# Designing a minibinder against a Streptomycetaceae SRPBCC protein

The target is an SRPBCC family protein from Streptomycetaceae, and the sequence used here may be just one domain of it. Its binding site is a mostly hydrophobic helical surface, bordered by loops and a strand, with arginines along the rim.

Target sequence: MRAVVNVHARPLPVPAARVGALLDTLGGPDDRLWAHRWWPPVWFDRPLSTGARGGHGPVRYTVSHYVPGRWVRLGFTGPRGFSGFCEFTVEPDGPGRTVLRNTLVLRPHGVSWTAWPLFFRPMHDAALEDALDRVESALTGRVARAPRWSGYVRLLRALCRPFAGRWNVRGFAVPPDGVHAMAAGEGRTR

The binder has 63 residues, arranged as two helices joined by a loop.

Starting design: SAEDLVNTFFDGLKAIVVALADDVIAVNPGLTPAEKRETYRDQRRLLRLLRRLQRRVLRAVRR

Here is the predicted structure of the unmutated complex.
Amino acid sequence: MRAVVNVHARPLPVPAARVGALLDTLGGPDDRLWAHRWWPPVWFDRPLSTGARGGHGPVRYTVSHYVPGRWVRLGFTGPRGFSGFCEFTVEPDGPGRTVLRNTLVLRPHGVSWTAWPLFFRPMHDAALEDALDRVESALTGRVARAPRWSGYVRLLRALCRPFAGRWNVRGFAVPPDGVHAMAAGEGRTR
Amino acid sequence: SAEDLVNTFFDGLKAIVVALADDVIAVNPGLTPAEKRETYRDQRRLLRLLRRLQRRVLRAVRR
């Protein structure tokens, strides 16, 4: 059974505690890791903890492992045919140096063999680099904030645009805390 | 063939548009019937766009 391994990493000139503090905000009311200005927010049905269920856009997962400040592993529960995980790790790399890494391991089944390379990988790559850019900018103040999306990613985002606001989490017990960023145009409903 | 590659690519994009709309319905039980209809209307519009683009690309590779 073949697995896909996809890795994004960013060396950061700050101590691991600074990076870990951002990791612990994932999916929370003031998420400082995920680039939810540009991408559907990460949400969880409870504060970040092992067993929390969540997702972003069409992707669904459960937090299988959580070590505060160090590690969040999200075990896929959807879409259909996704088997594996996506994780963030905060890895000390000497005094005042840290690597923030995202590792995805996926064994696609059925249509997911086509959906991964055609849709999910390009979008994942773009979203992860935007998240790493956001973290680097917050910690150093020097990285440009403008995303660098390929023309193909721009096409895929356009195909998703009619659905992006409809991946909202109404009907869940705990609304996602990143909704305020996505809901900038949604103020009319409250 | 080039034609087969084009058809495979657009079949994949069409499947993605179908899956995106179906996922919106499945994960949001609070949608009204009108909101569900709007979601499927948007799906149909995107599928029509993809069919037009596919025909255009096929004409180009058949030259």
């Amino acid at each position: 059974m073949r697995a896909v391994v996809n890795v994004h990493a960013r060396p950061l000139p700050v101590p691991a505690a600074r990076v870990g503090a951002l990791l612990d905000t994932l999916g929370g009311p003031d998420d400082r890791l995920w680039a939810h200005r540009w991408w559907p927010p990460v949400w969880f049905d409870r504060p970040l903890s092992t067993g929390a269920r969540g997702g972003h856009g069409p992707v669904r997962y459960t937090v299988s492992h959580y070590v505060p400040g160090r590690w969040v592993r999200l075990g896929f529960t959807g879409p259909r045919g996704f088997s594996g995980f996506c994780e963030f790790t905060v890895e000390p790399d000497g005094p005042g140096r840290t690597v923030l890494r995202n590792t995805l391991v996926l064994r696609p089944h059925g249509v997911s063999w086509t959906a991964w390379p055609l849709f999910f990988r390009p979008m994942h790559d773009a979203a992860l680099e935007d998240a790493l850019d956001r973290v680097e900018s917050a910690l150093t103040g020097r990285v440009a904030r403008a995303p660098r999306w390929s023309g193909y990613v721009r096409l895929l985002r356009a195909l998703c645009r009619p659905f992006a606001g409809r991946w909202n989490v109404r009907g869940f017990a705990v609304p996602p805390d990143g909704v305020h960023a996505m809901a900038a145009g949604e103020g009319r409903t409250r | 063939s080039a034609e087969d590659l084009v058809n495979t690519f657009f079949d994949g994009l069409k499947a993605i548009v179908v899956a995106l709309a179906d996922d919106v319905i499945a994960v949001n039980p609070g949608l009204t019937p009108a909101e569900k209809r709007e979601t499927y209307r948007d799906q149909r519009r995107l599928l029509r766009l993809l069919r037009r683009l596919q025909r255009r690309v096929l004409r180009a590779v058949r030259r």

At the start, binder helix 1 lays F9, L13 and I16 around target L118, while binder L20, A21 and V24 cover the area of target F163 and W167. The connecting loop and helix 2 meet the target between L159 and R166.

Every structure here is predicted, and every verdict on binding is computed from those models rather than measured. Each variant is made from the best design so far and compared with it, and edits always refer to binder residues.

## The hydrophobic face around target F163 and L118

The first variant is L46E, on helix 2, where the leucine rests against target L159 and F163. Computed binding goes down sharply, and no reliable bound arrangement emerges. A likely reason is that a carboxylate gives up water to sit against these nonpolar side chains and gets little in return.

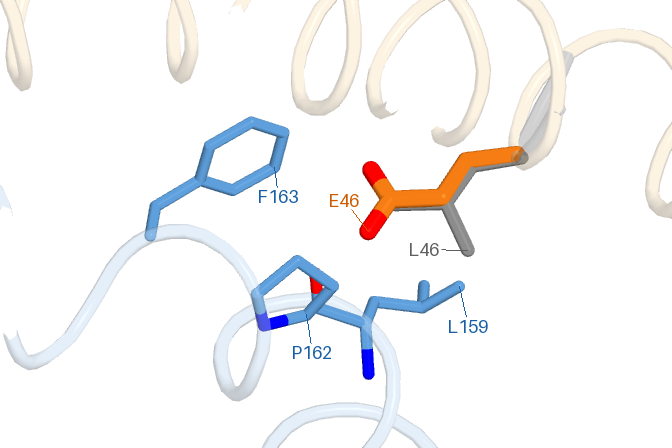
L46E overlaid on the earlier pose near target L159, P162 and F163, with the old side chain gray, the new one orange and target residues blue. The close-ups each come from a single predicted structure, whose polar contacts are dashed; the text follows the consensus of the predictions, so the two can differ.

A21P changes a helix 1 alanine that touches target F163. Here computed binding goes down, leaving the binder's placement uncertain. Proline lacks the backbone NH that a helix uses for hydrogen bonding, so it probably distorts this stretch.

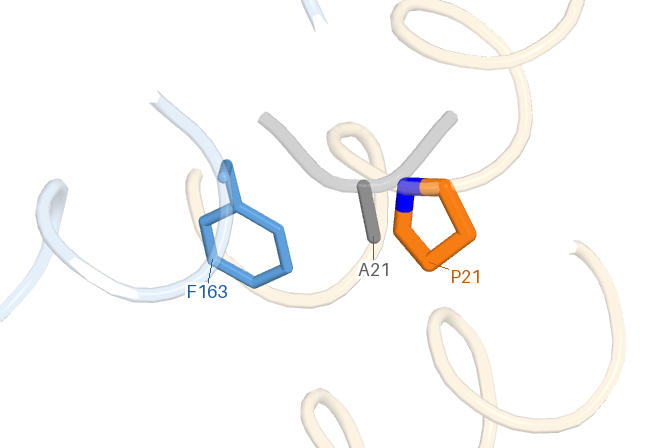
A21P overlaid on the earlier pose, beside target F163.

F9M+G12K+V27Y spans helix 1. Binder F9 lies against target L118 and Y152, G12 grazes target L118, and V27 only brushes target R60, W167 and F172. The combination sends computed binding down. With no trustworthy pose, the cause could be the lost aromatic ring, a charge near a target leucine or the bulky tyrosine. The starting design stays in place.

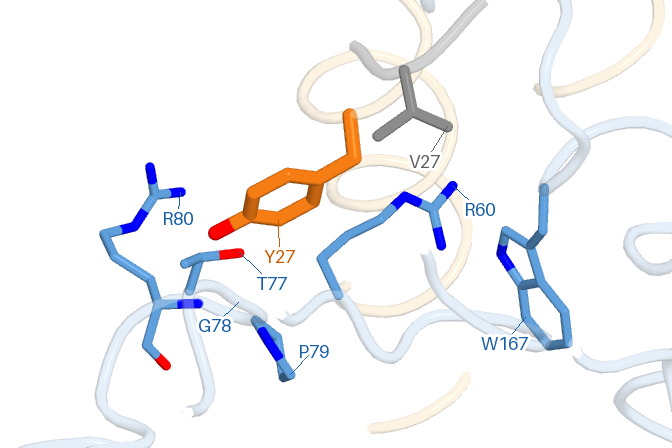
V27Y with target R60, P79, R80 and W167 among its surroundings.

## The rim at target R166

E38Q replaces a helix 2 glutamate that forms a salt bridge with target R166. Computed binding goes up, and this becomes the best design so far. The glutamine hardly reaches that arginine, so its own contacts don't explain the gain. One possibility is that the bridge is dispensable, since binder D42 also pairs with target R166 in the starting design.

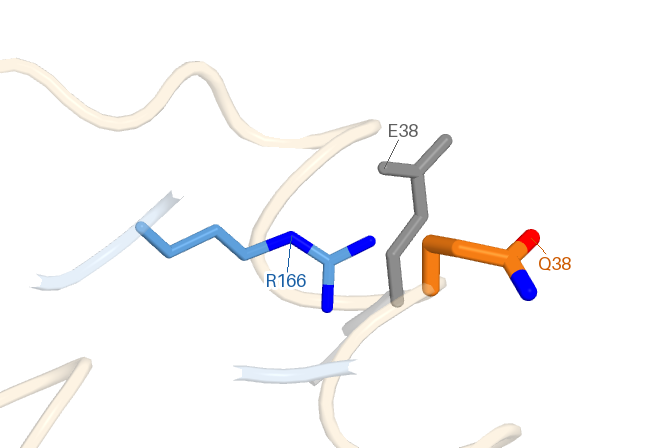
E38Q next to target R166.

With Q38 carried forward, N28Q alters a loop asparagine that hydrogen bonds to the backbone of target R166 and N168. Computed binding falls a long way, and the model cannot place the binder with confidence. Glutamine offers the same amide one carbon farther out, which suggests that these backbone bonds need the shorter reach.

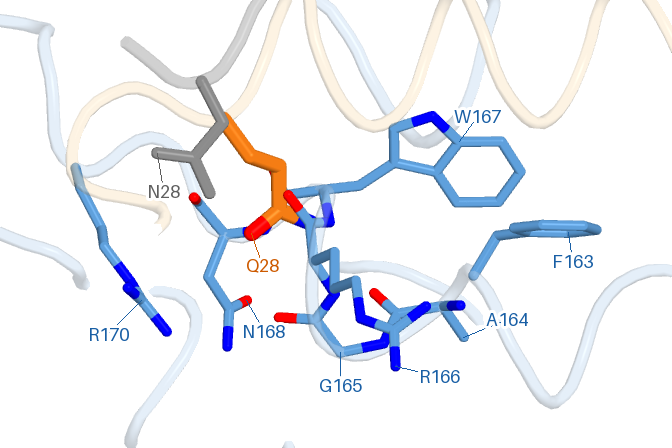
N28Q overlaid on the earlier pose near target R166, W167 and N168.

## The surface around target L159 and W167

L20V edits a helix 1 leucine nestled among target C160, F163 and W167. The result is a steep drop in computed binding, with no dependable pose. Valine is shorter and less comfortable in a helix, so it probably fails to fill the same space.

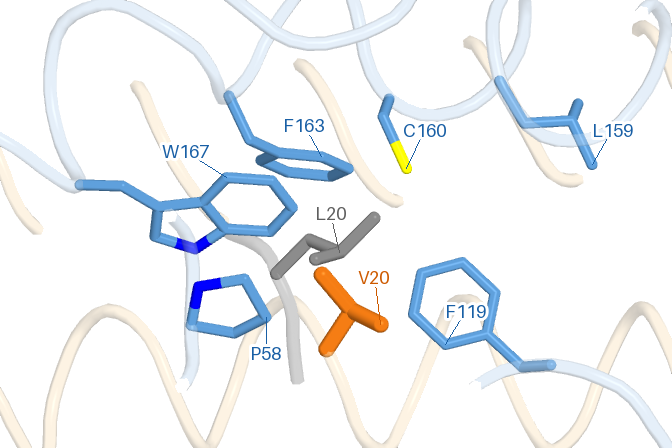
L20V among target P58, F119, L159, C160, F163 and W167.

F9K+N28Y+E35M places one edit in each part of the binder. F9, on helix 1, presses against target L118 and Y152, and N28, in the loop, hydrogen bonds to the backbone of target R166 and N168. E35, on helix 2, has no regular contact with the target. Computed binding goes down a great deal, and how the binder sits is left in doubt. Lysine may put a charge on a hydrophobic patch, and tyrosine, like glutamine before it, may be too long to keep the backbone bonds, but the effects cannot be told apart.

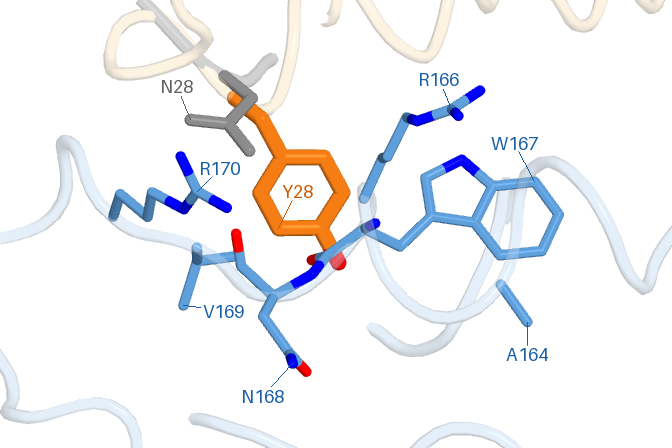
N28Y overlaid on the earlier pose near target R166, W167, N168, V169 and R170.

V17A trims a helix 1 valine that leans on target L159. Computed binding goes far down, and the bound geometry becomes unclear. Removing two methyl groups may leave a gap at the interface or loosen the binder's own packing.

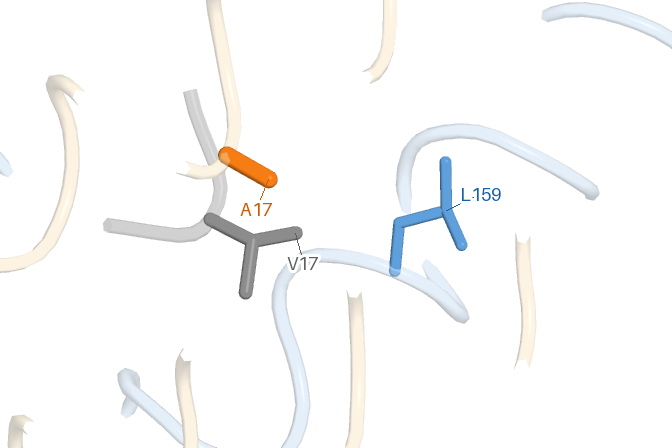
V17A beside target L159.

D23E+V24I+V27L makes three helix 1 side chains a carbon larger. Binder D23 touches target P58 and hydrogen bonds to target W167, V24 sits against target F163, R166 and W167, and V27 now rests on target R60. Together the edits bring computed binding down heavily.

Binder I24 and L27 keep the same partners, and L20 picks up target F119. Binder E23, however, leaves its old contacts to touch target P79 and form a salt bridge with target R80. Losing the bond to the tryptophan is a plausible cause, although no variant tests it alone.

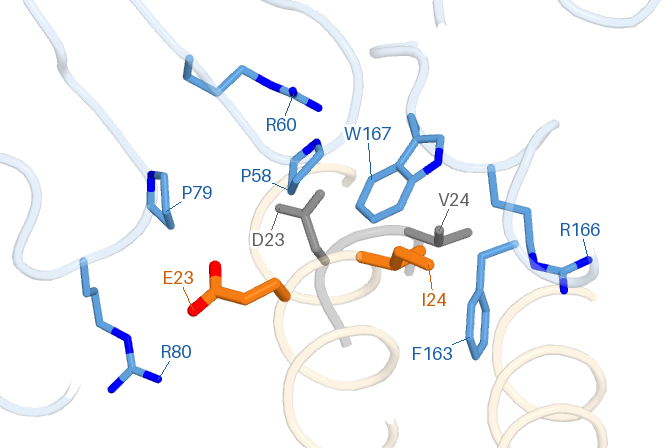
V24I and D23E with target P58, R60, P79, R80, F163, R166 and W167.

## Across both helices and the connecting loop

In A21M+E35R+L50F, the original alanine on helix 1 touches target F163, while on helix 2 the glutamate has no lasting target contact and the leucine skims target L159. Computed binding drops greatly, and no convincing complex is predicted. Methionine may crowd a space suited to alanine, but the other two edits could also contribute.

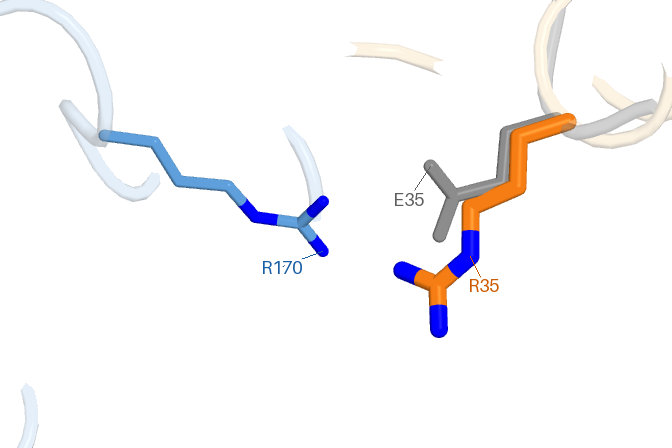
E35R overlaid on the earlier pose, near target R170.

L13F+P29L+L31V combines a helix 1 edit with two in the loop. Binder L13 contacts target L118, P29 has no regular partner on the target, and L31 lies against target R166. Computed binding goes down by a wide margin, without a credible pose to inspect. The bulky ring might fit poorly, or the loop edits might shift binder N28 away from its partners.

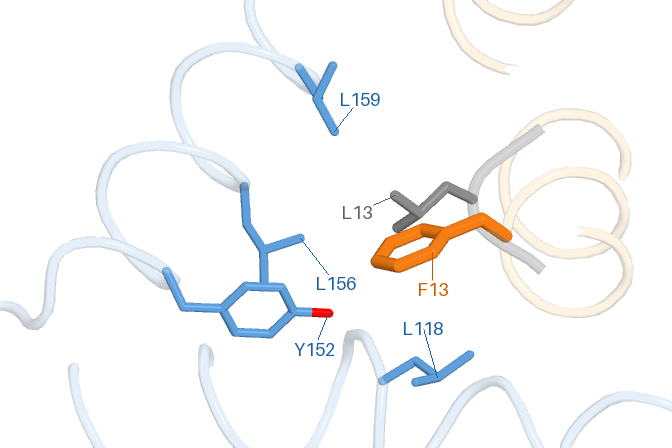
L13F with target L118, Y152, L156 and L159.

T39I+L46R+L50P lies entirely in helix 2. Binder T39 touches target F163 and hydrogen bonds to target R166, L46 covers target L159, P162 and F163, and L50 just reaches target L159. A large fall in computed binding follows, and the pose is unresolved. Each edit is suspect: isoleucine removes a hydrogen-bonding hydroxyl, arginine brings charge to a nonpolar patch, and proline tends to break a helix.

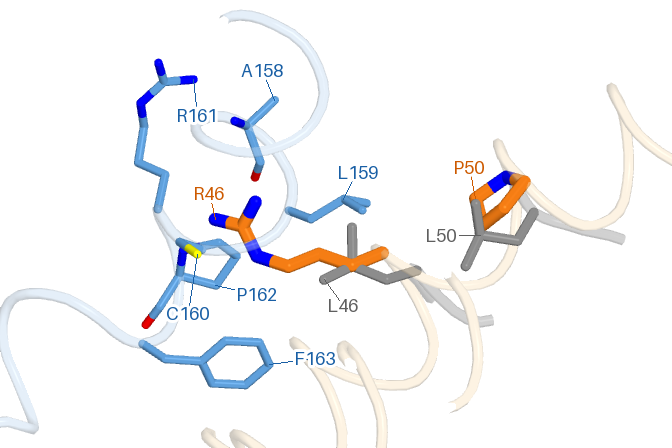
L46R and L50P overlaid on the earlier pose, along target A158 through F163.

L13A+A21S+D23S changes three helix 1 contacts: L13 with target L118, A21 with target F163, and D23 with target P58 and W167. Computed binding ends up much lower, and the binder has no well-defined position. Reduced hydrophobic contact and the missing carboxylate may both matter, but their shares cannot be separated.

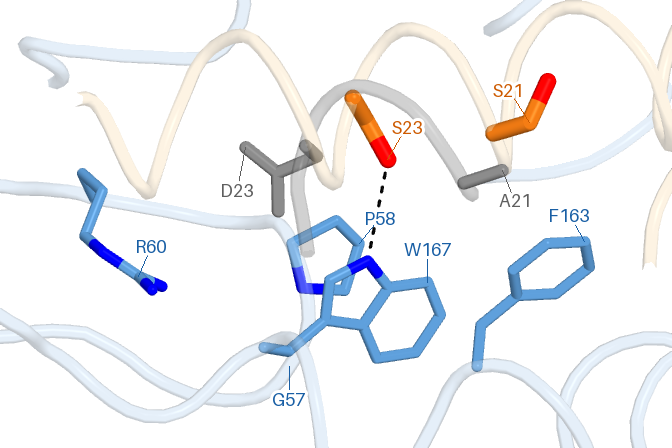
D23S and A21S near target G57, P58, R60, F163 and W167.

## The edges near target R60, A158 and R166

K14R+V27T+L46Q involves a helix 1 lysine with no steady hold on the target, a valine resting on target R60, and the leucine over target L159, P162 and F163. Computed binding goes up strongly, and all three edits join Q38 in the best design so far.

Binder R14 still has no consistent target partner. Binder T27 stays against target R60 and adds a hydrogen bond to it. Binder Q46 keeps the leucine's packing partners while hydrogen bonding to the backbone of target A158 and L159, and binder L20 gains contact with target F119.

The comparison with L46E is instructive. Glutamine is neutral and can donate hydrogen bonds to backbone carbonyls, which the similarly shaped, charged glutamate cannot. That may explain the contrast, but the gain belongs to the three edits together.

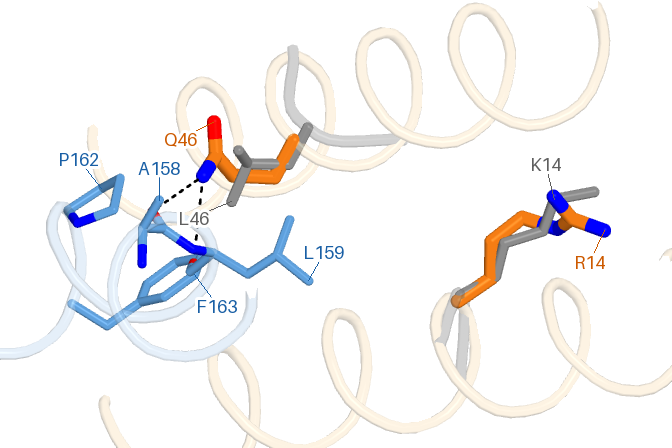
L46Q and K14R, shown with target A158, L159, P162 and F163.

L31M changes a loop leucine that, in this design, makes no persistent target contact. Computed binding stays about level, so the edit is not kept. The methionine grazes target R166, while the hydrogen bond from binder T27 to target R60 and the contact of binder Q46 with target F163 disappear. This hints that neither interaction is decisive.

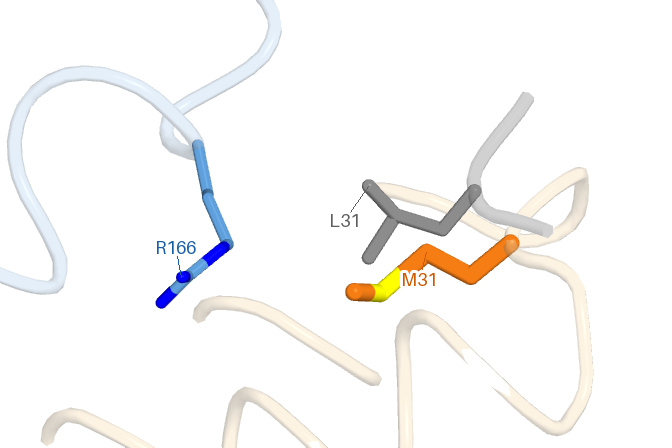
L31M beside target R166.

L47I swaps a helix 2 leucine that has no stable contact with the target. Computed binding is essentially unchanged, and the leucine stays. Isoleucine does not engage the target either, which probably explains why the swap matters so little, even though binder Q46 again loses touch with target F163.

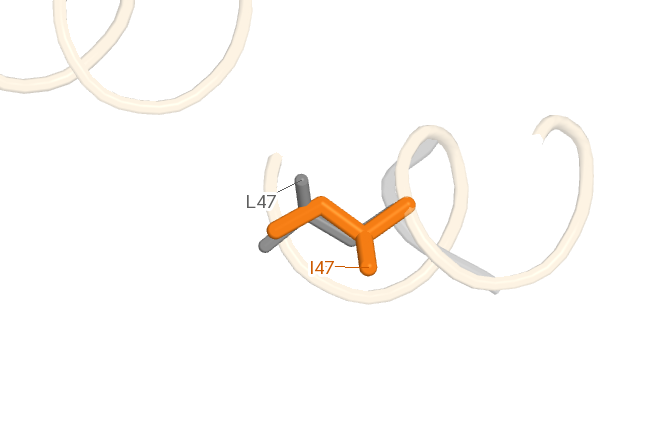
L47I, with no target residue near enough to be drawn.

## The whole interface

The best design overall carries K14R+V27T+E38Q+L46Q. Its computed binding is far above that of the start, and its interface is predicted with confidence.

Final design: SAEDLVNTFFDGLRAIVVALADDVIATNPGLTPAEKRQTYRDQRRQLRLLRRLQRRVLRAVRR

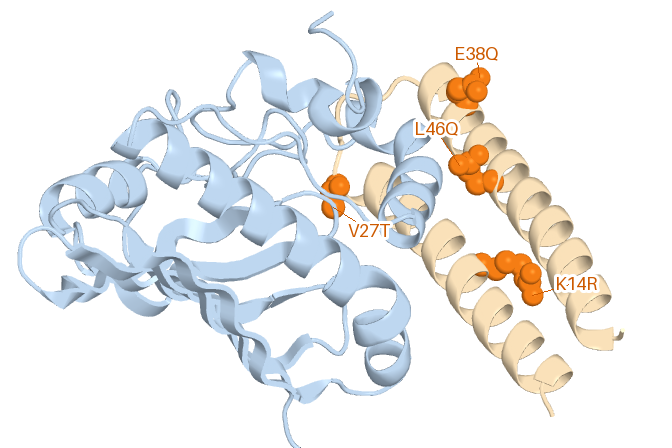
The final complex, with the target pale blue, the binder pale orange and side chains that differ from the start as orange spheres.

The predictions favor a closely fitted hydrophobic stripe on binder helix 1: F9, L13 and I16 around target L118, valine at 17, a full-length leucine at 20, a small alanine at 21, and V24 against target W167. Single edits support the choices at 17 and 20, while the rest lean mostly on contacts and combined edits.

Around that stripe, they favor polar side chains of suitable reach. Binder D23 bonds to target W167 and R60, and binder N28 to the backbone of target R166, a residue also held by binder T39 and D42. Glutamine is preferred to glutamate at binder position 38. Threonine at 27 and glutamine at 46, favored as a set with R14, each combine packing with hydrogen bonding.

The predictions argue against proline within the helices, charge at binder position 46, smaller side chains at 17 or 20, and longer ones at 28 and possibly 23. On this surface, even a one-carbon change at a closely fitted position can send computed binding far down.